The target was 40S ribosomal protein S12 from Lygus hesperus.

Target sequence: MQNEQEDKQFTIDELRVVVRNSQLCNGLARGLHECVKTIDRSQGHLCILNAGLSEDNYKRVIKALCAKRNVPIVYVNSNMVLGEMVGLARLKPDGTPAKIVKCSCAVIREWGIESEARQAVSKGISASTEIFL

Starting nanobody, numbered sequentially like the target: QVQLVETGGGLVQAGGSLRLSCAASGNFYSINAMGWYRQAPGKQRELVAAIMSSGSTVYADSVQGRFTISRDNAKNAVYLQMNSLTPEDTAVYFCNAAIRPSPTSYSIERYWGQGTQVTVSS

Backbone model:
């Protein structure tokens, strides 16, 4: 018997690919203001939200809008992880991060180029509308 | 090769309380997050509460203020204190853990418990 439900596993690396492809086609909303506008206009396909937000009102607004507009949410650990993922990191010459600009929220408006990573992410968010990583 | 063991479900009258427990065991590098989903008959499984390795928490709107998630890092365990229960809280509750199996990868594997029934009578 399959006791462990095989979740449509996707990884942070796969999510990073999906986010990067969205950004490359200018389809990625970043930060609170742009994300709220994108979700409210029913243009969001996936919201990536920092679960560690201390601002309850900000987090509550995003969650309410996503629920109203049927936008799935993936929760991540920190602004630093999200900032790195959405390309707000500066790199040293050796390729290590010099500075990561914090980002609290990102929304995929357009997926961009197709990938196996997108297929994995799409399966995961179809199975659950809210996922923590 | 991770196993989640859930305990604490049962039958309770409306207004009552239950405490769910879930412990992770097996081989892994670290637990990125743990939490609870629930599924009532004929409904989609929904996130109830989660706690991240940072200590940050997320709650479904329907349980905010009534449920409290907490963790014991030494035991790799998560607990859900459920107060002011209503019949609408009746569901199978599933523990879920997002686990990093290796220190050299950002891979996250997700594991589910077997589920524990919570029934709230009116």
């Amino acid at each position: 018997m399959q006791n462990e439900q095989e979740d449509k596993q996707f990884t942070i690396d796969e999510l990073r690919v999906v986010v990067r492809n969205s950004q490359l086609c200018n389809g990625l909303a970043r930060g609170l203001h742009e994300c709220v506008k994108t979700i409210d206009r029913s243009q969001g396909h996936l919201c990536i939200l920092n679960a560690g937000l201390s601002e309850d009102n900000y987090k509550r607004v995003i969650k309410a809008l996503c629920a109203k507009r049927n936008v799935p949410i993936v929760y991540v650990n920190s602004n630093m992880v999200l900032g790195e993922m959405v390309g707000l990191a500066r790199l040293k010459p050796d390729g290590t991060p010099a500075k990561i600009v914090k980002c609290s929220c990102a929304v995929i408006r357009e997926w961009g180029i197709e990938s196996e990573a997108r297929q994995a992410v799409s399966k995961g968010i179809s199975a659950s509308t809210e996922i923590f990583l | 090769q991770v196993q989640l063991v859930e305990t604490g479900g049962g039958l309770v009258q409306a207004g009552g309380s239950l405490r769910l427990s879930c412990a992770a065991s097996g081989n892994f590098y670290s637990i990125n997050a743990m939490g609870w989903y629930r599924q009532a008959p004929g409904k989609q499984r929904e996130l109830v509460a989660a706690i991240m390795s940072s200590g940050s928490t997320v709650y479904a709107d329907s349980v905010q203020g009534r449920f409290t998630i907490s963790r014991d890092n030494a035991k790799n365990a998560v607990y859900l204190q459920m107060n002011s229960l209503t019949p609408e809280d009746t569901a199978v509750y599933f523990c879920n853990a997002a686990i990093r199996p290796s220190p050299t990868s950002y891979s996250i594997e997700r594991y589910w418990g077997q589920g524990t029934q919570v029934t709230v009578s009116s």

All structures and binding outcomes here were predicted by computer, not measured.

## Variant 1

Together, p.Ile108Asp and p.Tyr111Asn in CDR3 greatly reduced predicted binding. Binder Ile108 had rested against target Ile12, while binder Tyr111 had no steady partner. Replacing a hydrophobic contact with a charge may have been costly, but the variant could not be placed reliably, and neither change was isolated.

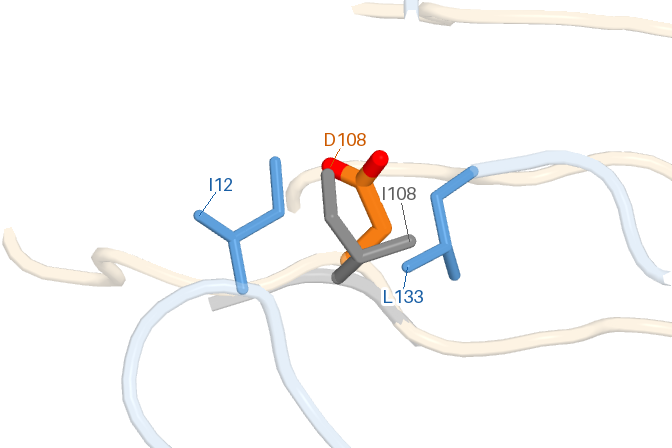
p.Ile108Asp overlaid on the earlier pose, with the old side chain gray, the new one orange, and target Ile12 and Leu133 blue. In every panel, a dashed line is a polar contact in that particular model; the text counts only contacts that most of the models share.

## Variant 2

The calculation strongly disfavored p.Met52Phe in CDR2 combined with p.Ser107Asp and p.Arg110His in CDR3. Binder Arg110 had formed a salt bridge with target Asp7, which a shorter, mostly neutral histidine would struggle to keep. No dependable pose emerged to confirm this.

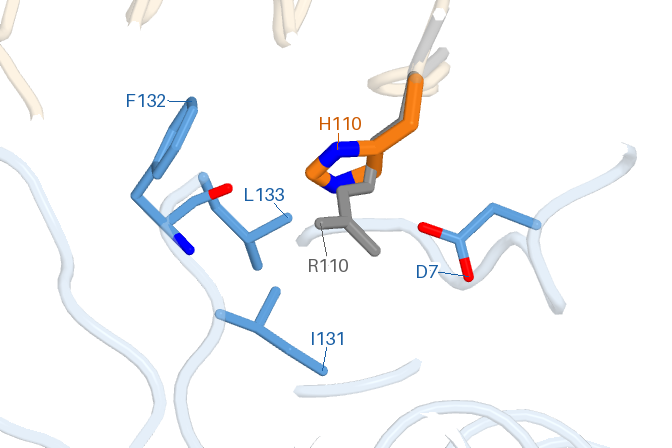
p.Arg110His overlaid on the earlier pose, near target Asp7, Phe132 and Leu133.

## Variant 3

With only p.Met52Phe and p.Ser107Asp, predicted binding improved over the start, making this the incumbent. Binder Phe52 kept methionine's contacts with target Ala51, Tyr75 and Phe132 and added Val76 and Asn77. Binder Asp107 lay near the like-charged target Asp13, so the ring seemed the likelier contributor, though the two changes were not separated. The comparison also implicated His110 in the previous variant's setback.

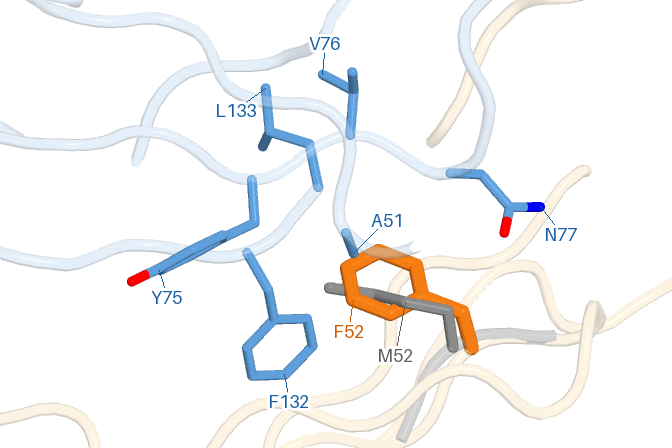
p.Met52Phe among target Ala51, Tyr75, Val76, Asn77 and Phe132.

## Variant 4

The CDR3 change p.Ile108Tyr was predicted to stabilize the complex and was carried forward. Tyrosine gave up the contact with target Ile12 and only grazed Thr11, but neighboring binder Asp107 gained packing and a hydrogen bond with that threonine. The benefit may therefore have come indirectly, from how the loop sat.

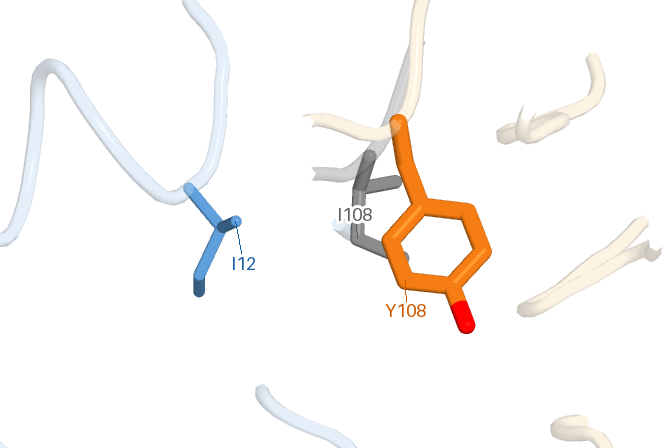
p.Ile108Tyr beside target Ile12.

## Variant 5

Pairing p.Ala33Tyr in CDR1 with p.Val58Phe in CDR2 came out far behind the incumbent in the prediction. Binder Ala33 had touched target Phe132, and binder Val58 had met target Ala51 and Tyr75. The larger rings may have overcrowded these sites, although without a reliable pose the cause remained uncertain.

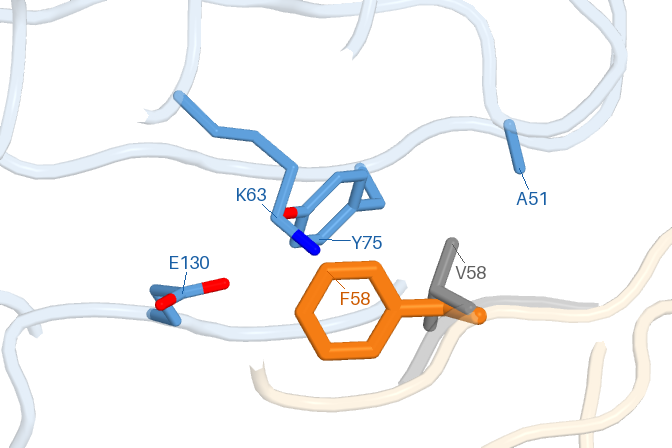
p.Val58Phe overlaid on the earlier pose, near target Ala51, Lys63, Tyr75 and Glu130.

## Variant 6

On its own, p.Phe52Leu was predicted to be very harmful. The binder's ring had spanned the target patch around Tyr75 and Phe132, and with leucine no convincing arrangement was found. Hydrophobicity alone appeared insufficient: a shorter, branched side chain probably could not replace the broad, flat surface.

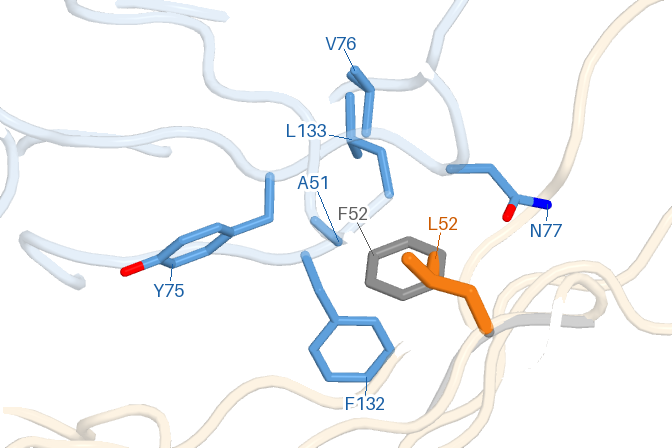
p.Phe52Leu overlaid on the earlier pose, among target Ala51, Tyr75 and Phe132.

## Variant 7

Predicted binding was reduced by p.Tyr108Leu. Leucine brushed target Ile12 and Leu133 instead of Thr11, and binder Asp107 lost its packing against target Thr11. This supported the idea that tyrosine helped by positioning its neighbor, which isoleucine and leucine did less well.

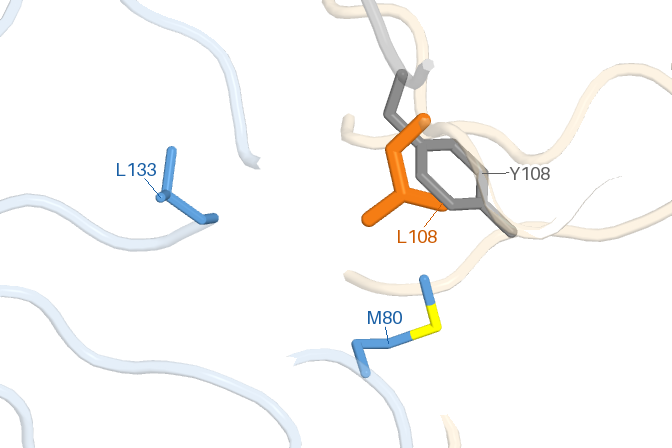
p.Tyr108Leu with target Met80 and Leu133.

## Variant 8

In CDR1, p.Gly35Asp was predicted to destabilize the complex severely. The glycine had been just within reach of target Phe132. The variant could not be positioned with confidence, but a carboxylate there would plausibly crowd the ring and bury an unpaired charge.

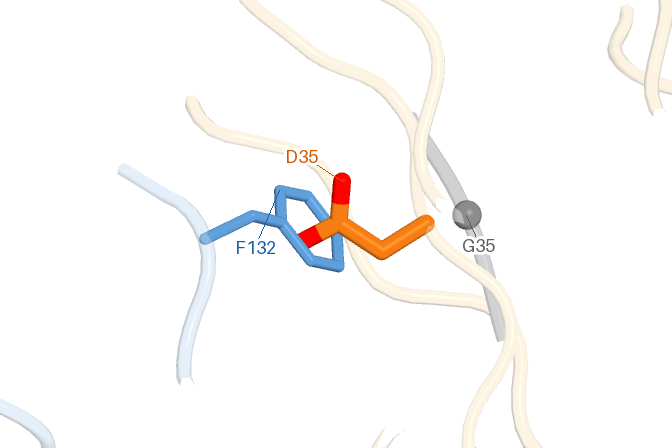
p.Gly35Asp overlaid on the earlier pose, beside target Phe132.

## Variant 9

The CDR2 change p.Ser54Tyr was heavily disfavored by the calculation. Serine had hydrogen-bonded to target Asn77, whereas tyrosine merely skimmed Asn77 and Ser78. The pose shifted, and binder Tyr37 lost contact with target Ile131, suggesting that bulk here disturbed the wider interface.

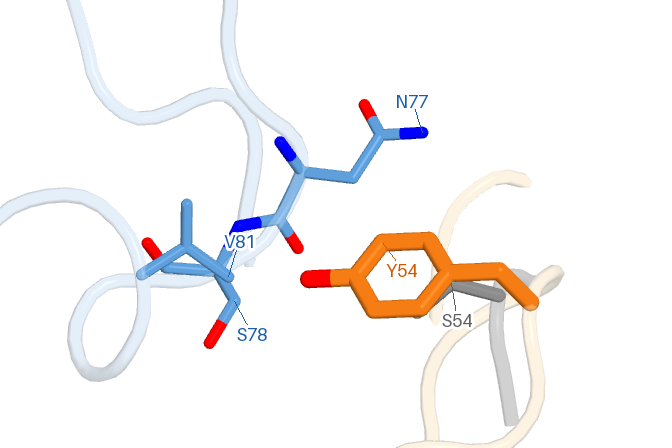
p.Ser54Tyr near target Asn77 and Ser78, with the old binder overlaid on the new pose.

## Variant 10

The combination of p.Ser56Asn in CDR2 with p.Pro101Arg and p.Arg110His in CDR3 came out ahead in the prediction and became the incumbent. Binder Asn56 kept serine's contact with target Ala51, reached Gly52 and hydrogen-bonded to the Asn77 backbone. Binder position 101 had no steady partner before or after.

Binder His110 lay against target Gln9, Phe132 and Leu133, without arginine's hydrogen bonds to Gln9 and the Phe132 backbone. The arginine had by now left target Asp7, perhaps explaining why histidine was tolerated here but not in variant 2. No single change could be credited.

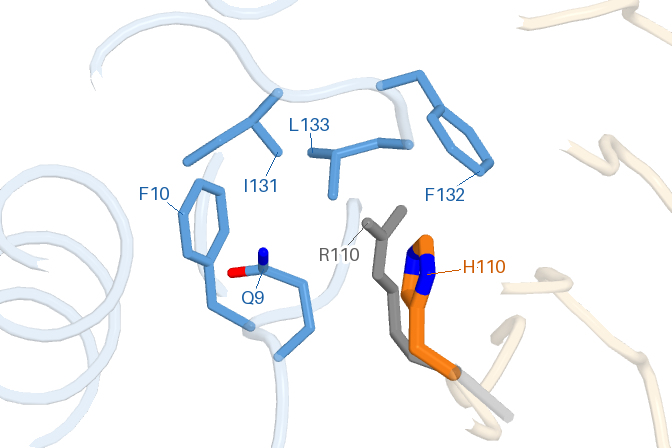
p.Arg110His among target Gln9, Phe132 and Leu133.

## Variant 11

Predicted binding was essentially unchanged by p.Tyr59Phe in CDR2, so the incumbent stayed. Both residues hydrogen-bonded to target Lys63 through their own backbone, which presumably made the hydroxyl dispensable.

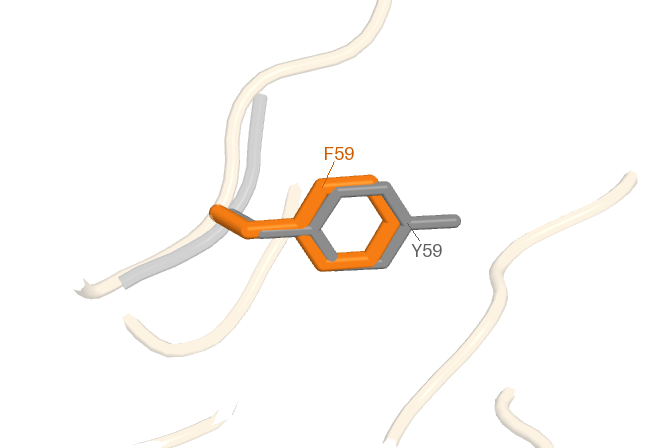
p.Tyr59Phe, with no target residue close enough to be drawn.

## Variant 12

The change p.Ser54Asn was predicted to be harmless, but was not kept. Asparagine replaced serine's hydrogen bond to target Asn77 with one to that residue's backbone. Binder Arg45 lost its salt bridge to target Asp7, and binder Phe52 its contact with target Phe132, at no evident net cost. A compact polar residue seemed sufficient at position 54.

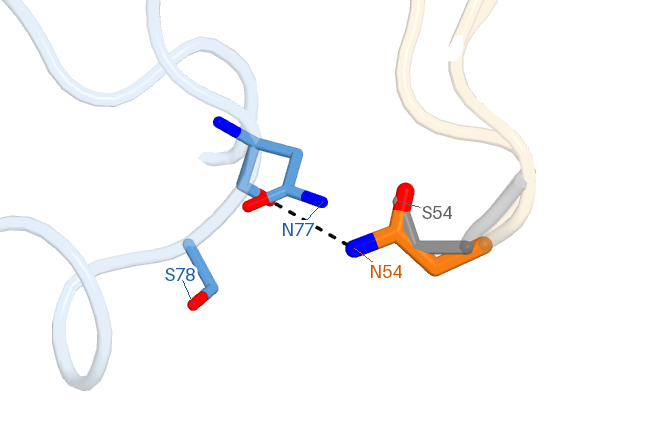
p.Ser54Asn beside target Asn77 and Ser78.

## Variant 13

Together, p.Phe52Trp and p.Asn56Leu came out about level in the prediction, leaving the incumbent in place. Tryptophan retained phenylalanine's contacts and hydrogen-bonded to the backbone of target Leu133, while binder Asn32 lost its own bond there. Leucine lay against target Gly52 and Asn77, but binder positions 53, 54 and 56 all stopped hydrogen-bonding to Asn77. The gains, including binder Leu47 meeting target Ile131, may have offset the losses.

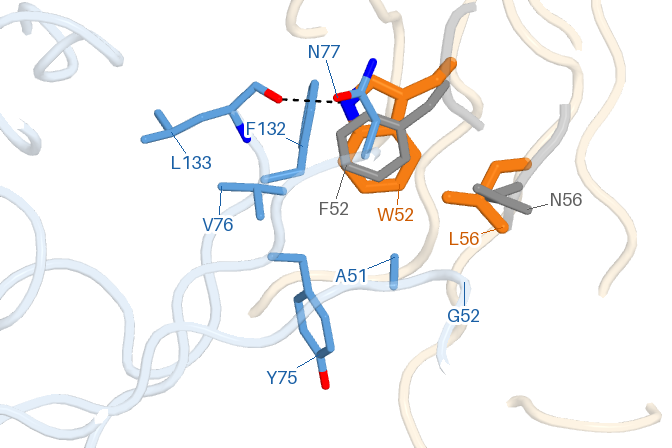
p.Phe52Trp and p.Asn56Leu among target Gly52, Tyr75, Asn77, Phe132 and Leu133.

## Variant 14

Predicted binding fell sharply with p.Phe52Met and p.Ser54Ile. Methionine lacked the ring's contacts with target Val76 and Phe132, and isoleucine only brushed target Asn77, where serine had made a hydrogen bond. Either loss could have mattered, and new contacts from binder Tyr37 and Asp107 apparently did not compensate.

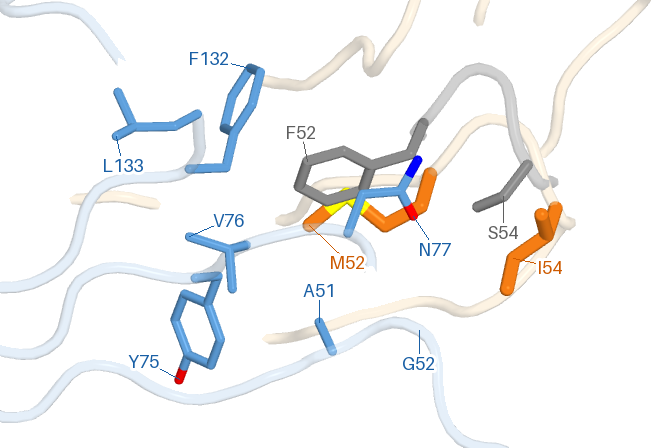
p.Phe52Met and p.Ser54Ile near target Tyr75, Val76, Asn77 and Phe132.

## Variant 15

Combining p.Ala50Gly, p.Phe52Leu and p.Asp107Gly was predicted to be highly harmful. The first two trimmed CDR2 side chains that had met target Phe132, and the third removed one that had engaged target Thr11 and Asp13. No trustworthy pose resulted. Because Leu52 had been very damaging alone, the glycines' share was unknown.

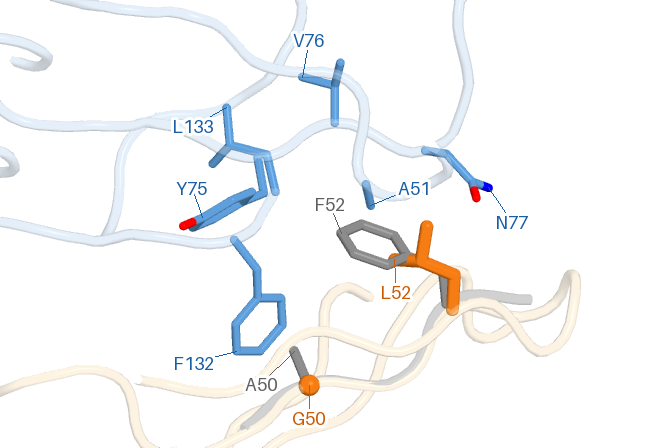
p.Phe52Leu and p.Ala50Gly overlaid on the earlier pose, near target Tyr75 and Phe132.

## Variant 16

The calculation disfavored p.Ser54Asn, p.Asp107Tyr and p.His110Arg together. Binder Asn54 again bonded to the backbone of target Asn77, and binder Arg110 regained its bond to that of target Phe132. Binder Tyr107 touched target Asp13 but lacked aspartate's hydrogen bonds, and binder Ser53 and Trp112 lost theirs to target Asn77 and Asp7, respectively. Since Asn54 alone had been neutral, suspicion fell on the CDR3 changes.

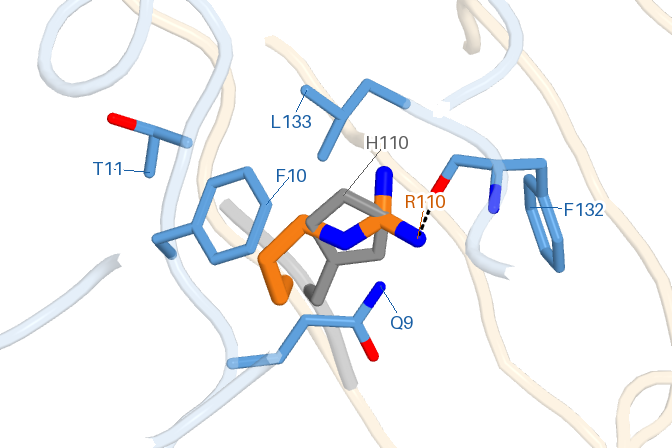
p.His110Arg among target Gln9, Phe132 and Leu133.

## What the predictions favored

The best design was variant 10, far ahead of the start in predicted binding. It carried p.Met52Phe, p.Ser56Asn, p.Pro101Arg, p.Ser107Asp, p.Ile108Tyr and p.Arg110His, and its interface was modelled with confidence.

Final sequence: QVQLVETGGGLVQAGGSLRLSCAASGNFYSINAMGWYRQAPGKQRELVAAIFSSGNTVYADSVQGRFTISRDNAKNAVYLQMNSLTPEDTAVYFCNAAIRRSPTSYDYEHYWGQGTQVTVSS

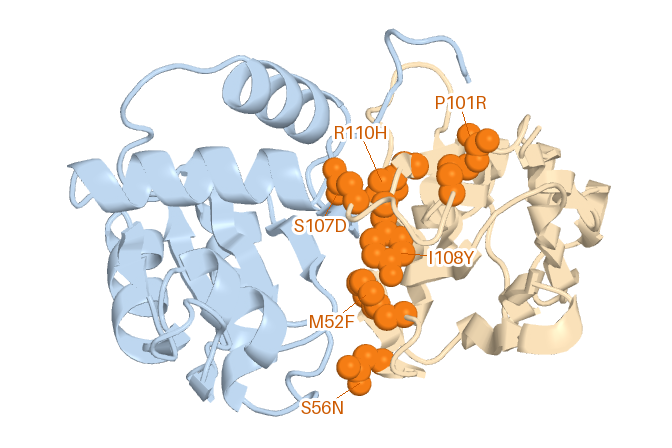
The final complex, with the target pale blue, the binder pale orange and the changed side chains as orange spheres.

The predictions favored a close fit around target Phe132, supplied by binder Ala33, Tyr37, Leu47, Ala50, Phe52, Asn96 and His110. At binder position 52 they preferred an aromatic ring reaching across target Tyr75 and Phe132. Target Asn77 suited compact hydrogen-bonding partners, provided by binder Asn32, Ser53, Ser54 and Asn56.

In CDR3, they favored Tyr108 beside Asp107, which bonded to target Thr11 despite the nearby negative charge, while the choice at position 110 depended on the background. The binder's framework added salt bridges, from Arg45 to target Asp7 and from Asp61 to target Lys63.

The clearest binder choices to avoid were leucine at 52 or 108, aspartate at 35 and tyrosine at 54. Larger rings at 33 and 58 were also disfavored, though tested only together.